The target is an EthD domain-containing protein from Alphaproteobacteria, possibly a single domain of it: MAVLTVLYPAAEGAKFDQAYYDATHIPLVKEAFTPTGLTGVQVLKGVSGGGDAPAPYVVIVNLTFRDVEALQASLAGPRAPEVMGDVPRFTDITPILQISLAS

The starting design is a 93-residue minibinder: SQLAERLYAKYGLYWFQIKLEIIQANGNKKKMRRKIKKIERIKKKIDKDPSNEEIEKIKKEHKKKLDILIDIIEKAIKEDWSADKLQELVNAQ

The predicted pose of the binder on its target:
């Protein structure tokens, strides 16, 4: 099981259209990557950081794939450009991406 | 090999991330020039990774793809492309 985590850092003046993300972008991701092994999507909306700190990330999403090969096939797949090209429609934040293996 | 699989995944993530950053530069020439420098740094990181015959083929393929992005960015700057045109050409890669 492989996980692609996408982290959108919080910053003053940064834009993140939550309604578009939930209603349009996430369904597009599922449609694009389910055929190539996406098995789960978990959207985490930032609430707070430690202590009195604000949440360091507006949104964190975990995309779970069957394995590393499925994750690679999705990122290199024919519909990855649609997913990537949709990002400016909801945010000007440059995300941080991480691949992880679940034990 | 397990090492080759890990490096292939790492390079695929570099590829996806840098394409997204170029698109998000939204035609700003200063930001695009910084992405050229970032691509050159990525190529150097690839060169430093462990290698064998299988991995060298993977490295060479990914560096060629990264060079194509440099060429696209340089042309976009020189010809003053719109952000939409840049996004179209980067996404075609």
């Amino acid at each position: 099981m492989a996980v692609l985590t996408v982290l959108y850092p919080a910053a003053e003046g940064a834009k993140f259209d939550q309604a578009y993300y939930d209603a349009t972008h996430i369904p597009l991701v599922k449609e694009a990557f389910t055929p190539t092994g996406l098995t789960g999507v978990q959207v985490l909306k930032g609430v707070s950081g430690g202590g009195d700190a604000p949440a360091p990330y507006v949104v964190i999403v975990n995309l779970t794939f069957r394995d590393v090969e499925a994750l690679q096939a999705s990122l290199a797949g024919p519909r990855a450009p649609e997913v990537m090209g949709d990002v400016p429609r909801f945010t000007d934040i440059t995300p941080i991406l991480q691949i992880s293996l679940a034990s | 090999s397990q090492l080759a699989e890990r490096l292939y995944a790492k390079y695929g993530l570099y590829w996806f991330q840098i394409k997204l950053e170029i698109i998000q530069a939204n035609g700003n020439k200063k930001k695009m020039r910084r992405k050229i420098k970032k691509i050159e740094r990525i190529k150097k990181k690839i060169d430093k990774d462990p290698s064998n015959e299988e991995i060298e083929k993977i490295k060479k393929e990914h560096k060629k793809k990264l060079d194509i992005l440099i060429d696209i960015i340089e042309k976009a700057i020189k010809e003053d492309w719109s952000a939409d045109k840049l996004q179209e050409l980067v996404n075609a890669q």

The site runs from a helical stretch of the target, including Glu69, Gln72, Leu75, Pro81, Met84, Val87 and Pro88, through the loop from Thr91 to Pro95, and onto a strand bearing Leu97 and Ile99. The binder lays helix 1 across this surface, with its Glu5 near the target's Glu69 and its Gln24 at the loop. Binder helix 4 adds Gln87 and Asn91 alongside. All the structures and effects described here are computed predictions for the interface, not measurements.

The first variant, p.Glu5Lys/p.Tyr8Lys/p.Asn91Leu, is predicted to bind far more tightly than the start. Binder Lys5 forms a salt bridge with target Glu69, where the glutamate offers only a like charge. Lys8 rests against target Gln72, as the tyrosine does. Leu91 extends the asparagine's contact with target Pro81 to Met84 and Gly85. Charge pairing and nonpolar packing are both plausible contributors, though their shares cannot be separated. This becomes the working design.

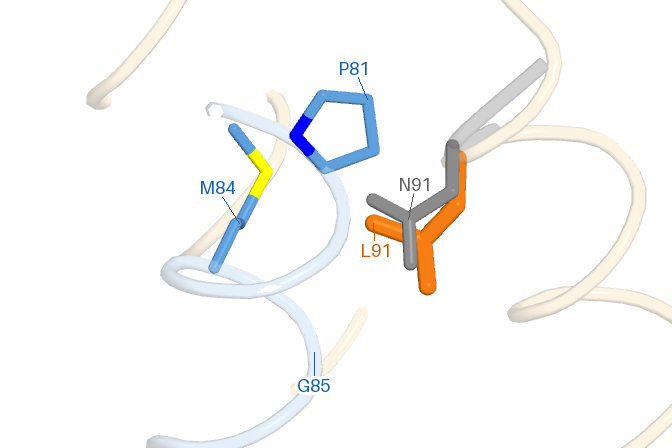
The p.Asn91Leu change beside target Pro81, Met84 and Gly85, with the old side chain gray, the new one orange and target residues blue. The close-ups each come from a single predicted structure, whose polar contacts are dashed; the description keeps to bonds found in a majority of the models.

With p.Leu13Ala/p.Gln24Lys, predicted binding is much weaker. In the working design, Leu13 lies on target Leu97 and Ile99, while Gln24 hydrogen-bonds to target Thr94 and the backbone of Ile93. The variant cannot be placed reliably on the target, so there are no new contacts to inspect, and this pair alone cannot show which change is responsible. Neither is kept.

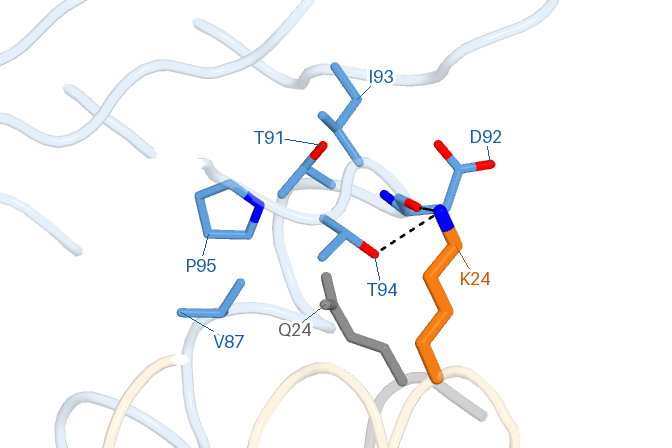
The p.Gln24Lys change with target Val87 and the loop from Thr91 to Pro95.

The single change p.Leu13Gly leaves predicted affinity about the same. The leucine's packing on target Leu97 and Ile99 goes, and the glycine only grazes Leu75 and Ile99. Contacts also shift farther along the helix, where binder Ile23 meets target Pro88 and binder Leu20 leaves Pro95. The Leu13 side chain thus seems dispensable, which casts suspicion on Lys24 in the previous pair. The working design retains Leu13.

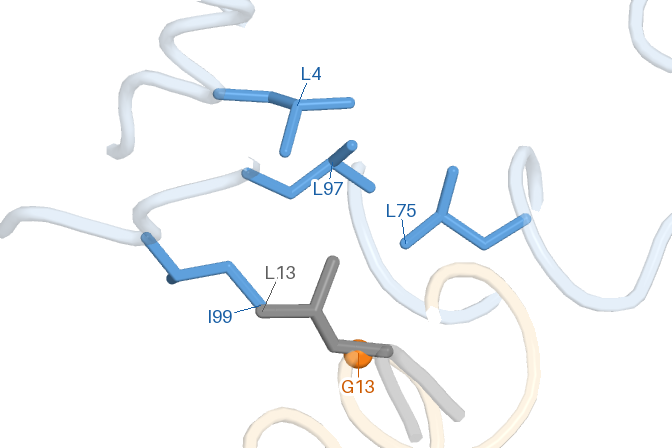
The p.Leu13Gly change among target Leu4, Leu75, Leu97 and Ile99.

For p.Lys10Phe, the predicted effect is neutral. Lysine and phenylalanine alike only brush target Ile99, so the position is probably too peripheral for an aromatic ring to bury useful surface. Lys10 stays.

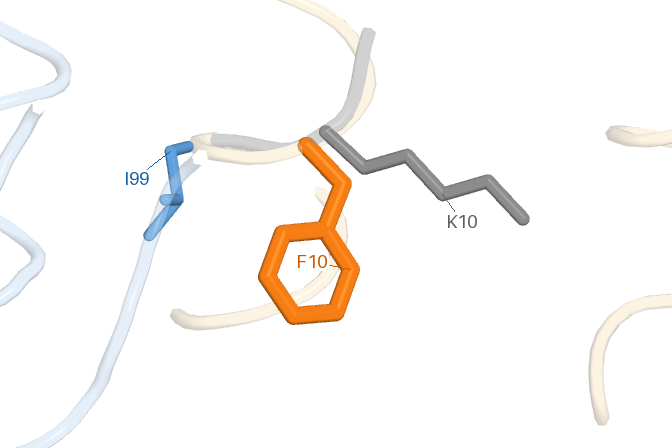
The p.Lys10Phe change near target Ile99.

Next, p.Asn26Arg outperforms the working design in silico. The asparagine, in the loop after binder helix 1, has no lasting contact with the target, whereas the longer arginine reaches Pro88. Binder Ile23 also settles on that proline, and binder Gln24 trades its hydrogen bond to target Thr94 for one to the Thr91 backbone, although binder Leu20 loses target Pro95. Better coverage of this end of the site is the likely benefit, and Arg26 is carried forward.

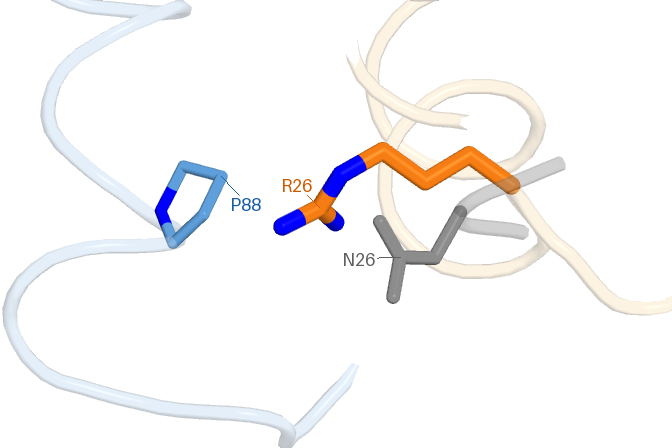
The p.Asn26Arg change beside target Pro88.

With p.Gly12Ser, predicted affinity increases. Glycine makes no steady contact from this position in helix 1, while serine hydrogen-bonds to target Gln72. Elsewhere, binder Lys8 gains contact with that glutamine, Leu13 reaches target Leu75, and Arg26 bonds to the target's Thr91 backbone. The gain need not come from the hydroxyl, since a small side chain could also fill space and steady the helix relative to glycine. Ser12 joins the working design.

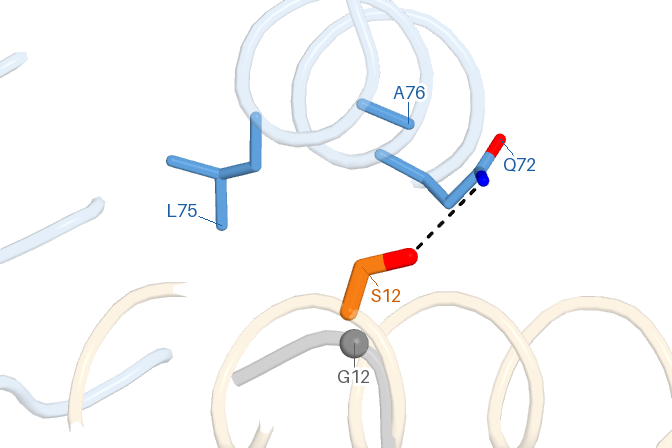
The p.Gly12Ser change facing target Gln72, Leu75 and Ala76.

The variant p.Gln24His is predicted to bind more weakly. The glutamine hydrogen-bonds to the backbone of target Thr91 and Ile93 and leans on Thr94. Histidine keeps the Ile93 bond and touches Val87 and Asp92, but misses Thr91. Binder Ile23 and Arg26 both leave target Pro88, and the arginine loses its own bond to Thr91. A rigid ring apparently cannot match the way the flexible amide fits this loop, so Gln24 remains.

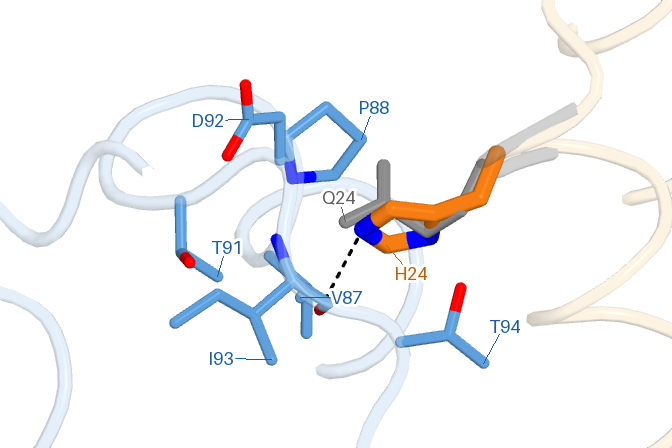
The p.Gln24His change with target Val87, Pro88 and Thr91 through Thr94.

On binder helix 4, p.Gln87Met makes no appreciable difference to predicted binding. The glutamine's hydrogen bond to the backbone of target Gly85 is lost, and methionine merely skims Gly85 and Pro88. That bond may be worth little more than the bonds to water it replaces. The change is not adopted.

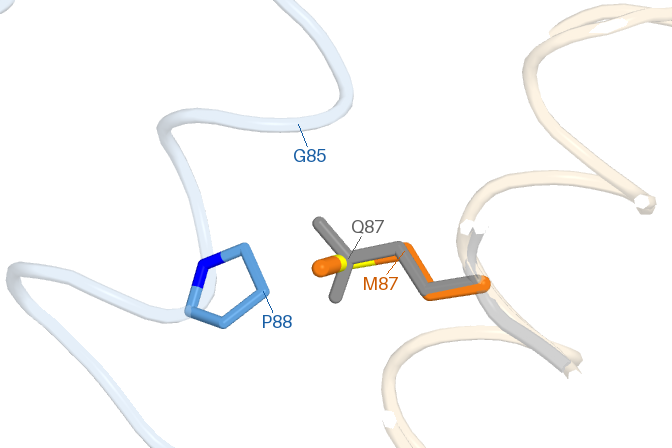
The p.Gln87Met change near target Gly85 and Pro88.

The pair p.Gln17Phe/p.Leu20Ala has a strongly negative predicted effect. In the working design, Gln17 rests on target Leu97, and Leu20 sits among target Met84, Val87 and Pro95. No dependable arrangement of the complex emerges for the variant. Shrinking the leucine could leave a nonpolar hollow unfilled, and the phenylalanine could crowd the strand, but neither idea can be checked here. Both changes are dropped.

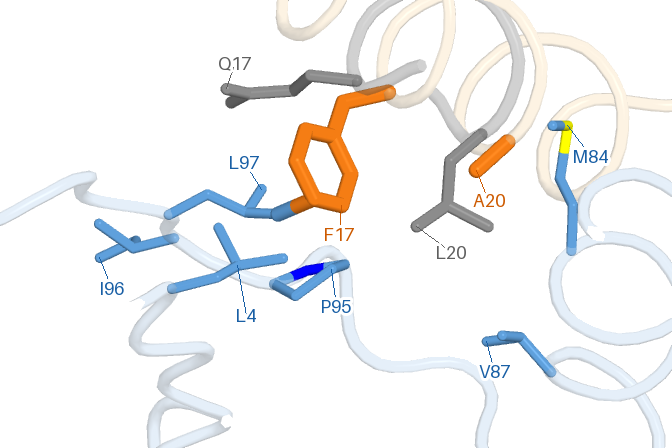
The p.Gln17Phe/p.Leu20Ala changes with target Leu4, Met84, Val87 and Pro95 through Leu97.

With p.Ser12Ala, predicted affinity holds roughly level. Alanine packs against target Gln72 in place of the serine's hydrogen bond, while binder Ala9 loses touch with the same residue. This suggests that serine's advantage over glycine lies mostly in having a small side chain at all. The working design keeps Ser12.

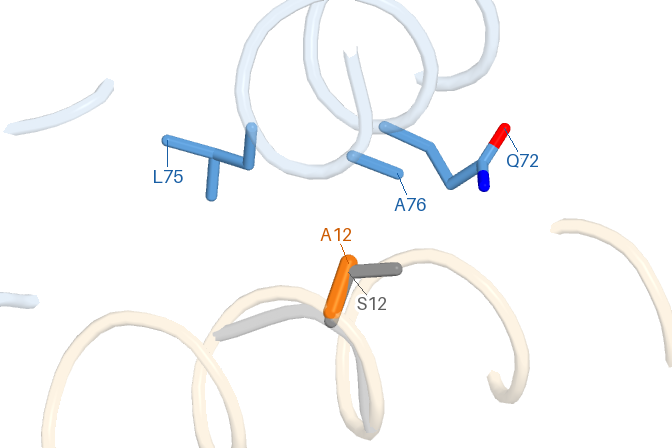
The p.Ser12Ala change facing target Gln72, Leu75 and Ala76.

The combination p.Lys5Glu/p.Leu91Asp underperforms by a wide margin in silico. At binder position 5, the salt bridge to target Glu69 gives way to neighbouring negative charges. At position 91, aspartate hardly reaches target Pro81 and Gly85 and loses Met84, all of which the leucine covers. Other contacts slip too, including the bond from binder Arg26 to target Thr91. Repulsion and a carboxylate beside a nonpolar patch could each be costly, and the pair is rejected.

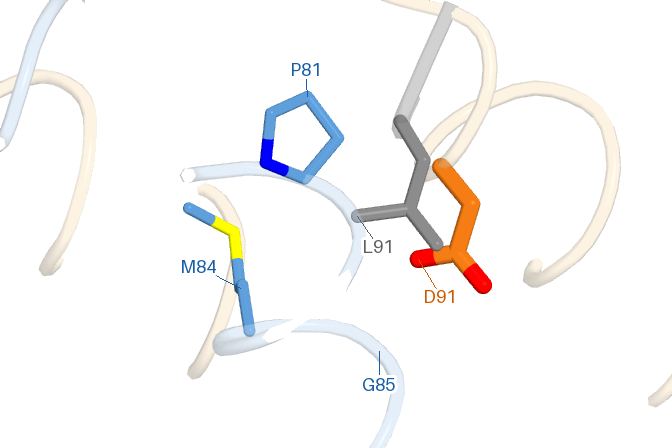
The p.Leu91Asp change beside target Pro81, Met84 and Gly85.

For p.Gln24Thr, predicted binding is much weaker. Threonine touches and hydrogen-bonds to target Thr94, but makes neither of the glutamine's backbone bonds to Thr91 and Ile93. Binder Arg26 also lets go of target Pro88 and Thr91, and binder Leu91 of target Gly85. Polarity alone seems insufficient: the side chain probably needs glutamine's length to reach the loop backbone. Gln24 is retained.

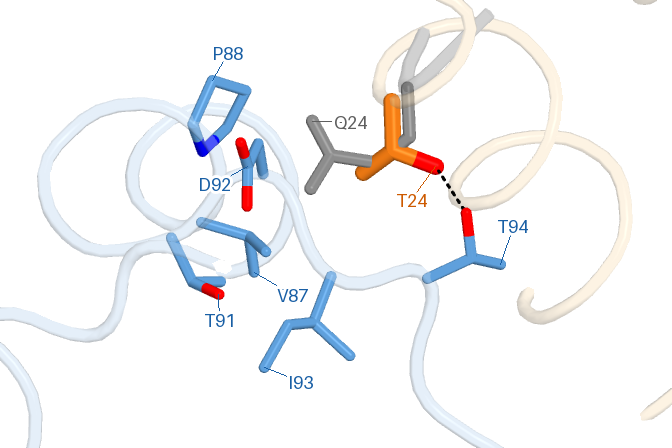
The p.Gln24Thr change with target Val87, Pro88 and Thr91 through Thr94.

With p.Lys19Ile/p.Leu20Tyr, predicted affinity decreases sharply. Binder Ile19 lies against target Met84 as the lysine does. Tyr20 keeps the leucine's contacts with target Val87 and Pro95, but leaves Met84 for Thr94 and a hydrogen bond to the Ile93 backbone. Around it, binder Ser12 and Gln17 gain contacts while Phe16, Glu21 and Ile23 lose some. The bulky ring may alter how the helix sits, although a cost from Ile19 cannot be excluded. Despite its new hydrogen bonds, the variant is set aside.

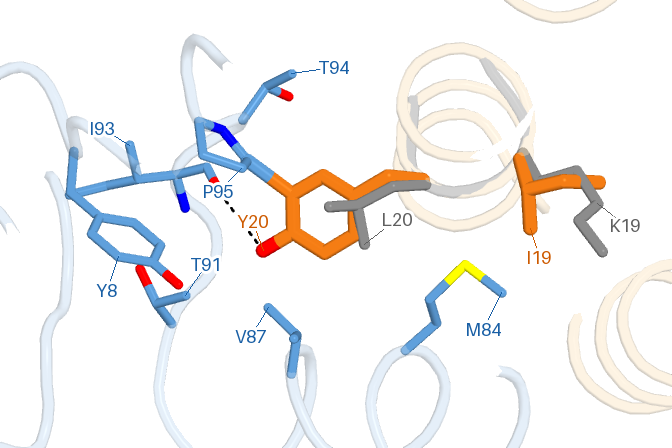
The p.Lys19Ile/p.Leu20Tyr changes with the target's Tyr8, Met84, Val87, Thr91 and Ile93 through Pro95.

On its own, p.Leu20Gly is predicted to bind far more weakly. Of the leucine's packing against target Met84, Val87 and Pro95, only a glancing contact with Met84 survives. Binder Gln24 also comes off target Thr94, and Arg26 off target Pro88 and Thr91. The leucine looks like a hydrophobic anchor that helps seat its polar neighbours, which could also account for the earlier result with Ala20. It stays in place.

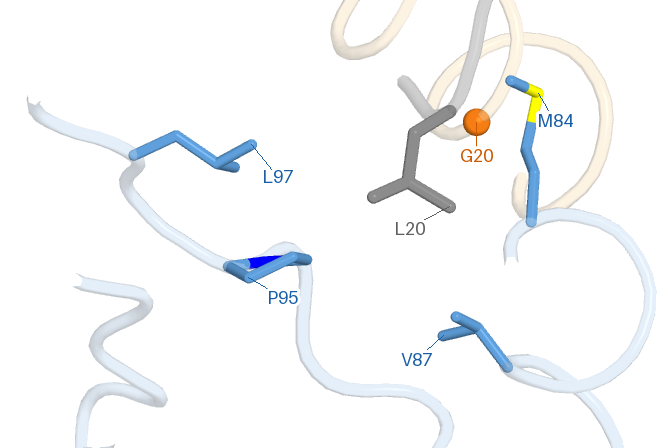
The p.Leu20Gly change among target Met84, Val87, Pro95 and Leu97.

The predicted effect of p.His62Trp/p.Leu91Gln is negative. On binder helix 3, His62 has no stable target contact, and tryptophan only just reaches target Gln72. Gln91 turns the leucine's packing on target Pro81, Met84 and Gly85 into marginal contact. A polar group on this patch is the likelier cause, in line with the designs carrying asparagine or aspartate there, but position 91 is not changed alone in any of them. The working design is unaltered.

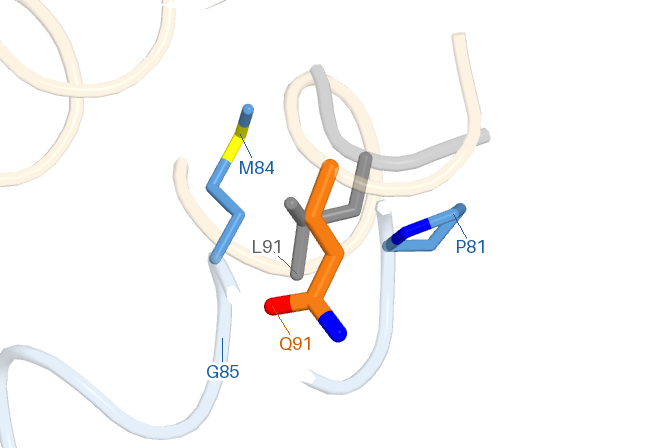
The p.Leu91Gln change beside target Pro81, Met84 and Gly85.

With p.Trp15Val/p.Ile18Met, predicted binding is stronger. Both positions lie in binder helix 1, and neither engages the target consistently before or after. Elsewhere, binder Ile23 loses target Met84 and binder Leu91 loses Gly85, so the contacts do not explain the gain. An effect on the binder's own packing is conceivable. Both changes enter the working design.

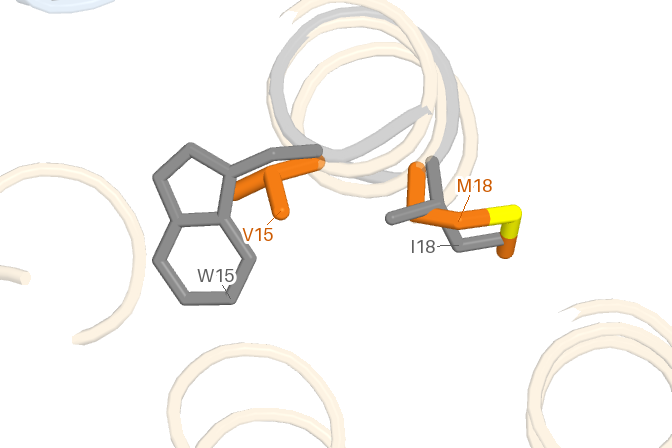
The p.Trp15Val/p.Ile18Met changes, with no target residue near enough to be drawn.

The variant p.Ser12Ala/p.Ile23Lys/p.Lys35Ala underperforms heavily in silico. Binder Ala12 gives up the hydrogen bond to target Gln72 and only grazes it and Leu75. Lys23 keeps the isoleucine's contact with target Pro88 and spreads over Met84 and Gly85, while position 35, on helix 2, makes no steady contact either way. Binder Arg26 loses target Pro88, and binder Gln87 its bond to Gly85. Since Ala12 alone is neutral in an earlier background, a charged Lys23 on a largely nonpolar surface, close to Arg26, is the leading suspect, though it is not isolated. None of these changes is kept.

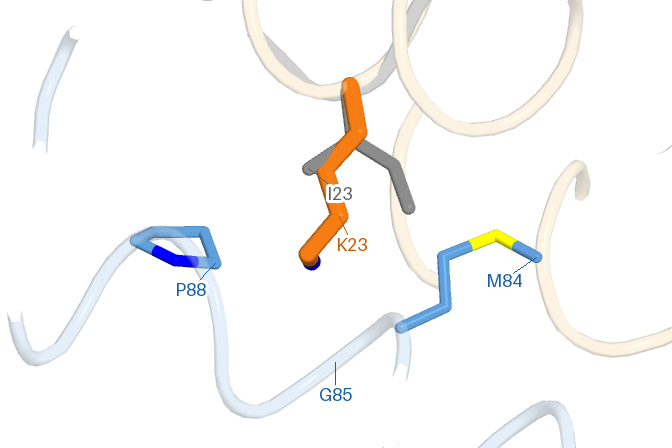
The p.Ile23Lys change with target Met84, Gly85 and Pro88.

The best design overall carries p.Glu5Lys/p.Tyr8Lys/p.Gly12Ser/p.Trp15Val/p.Ile18Met/p.Asn26Arg/p.Asn91Leu. Its interface is confidently modelled, and it is predicted to bind far more tightly than the start. Its sequence is: SQLAKRLKAKYSLYVFQMKLEIIQARGNKKKMRRKIKKIERIKKKIDKDPSNEEIEKIKKEHKKKLDILIDIIEKAIKEDWSADKLQELVLAQ

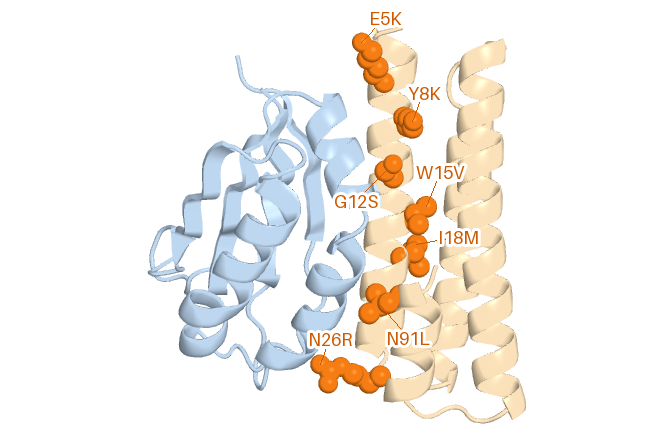
The whole final complex, with the target pale blue, the binder pale orange and side chains that differ from the start as orange spheres.

Against this target, the predictions favor a binder helix anchored by Leu20 and Gln24. Position 20 suits a medium-sized aliphatic side chain against target Met84 and Val87, and position 24 a long, neutral amide that reaches the backbone of target Thr91 and Ile93. Binder Phe16 covers target Leu75, Ala80, Met84 and Leu97, though no variant tests it. Around this core, the predictions favor binder Arg26 over target Pro88 and a small residue, serine or alanine, at position 12 facing target Gln72. On the evidence of combined changes, they also favor a positive charge at binder position 5 opposite target Glu69, leucine at 91 on target Pro81 and Met84, and the binder's Val15 and Met18 together, for reasons that remain unclear. Binder positions 10, 13 and 87 tolerate the single changes tried.

The clearest things to avoid in the binder, by these predictions, are glycine at 12 or 20 and threonine or histidine at 24. Alanine or tyrosine at 20, lysine at 23 or 24, glutamate at 5 and a polar residue at 91 also look unfavorable, though each is seen only alongside other changes.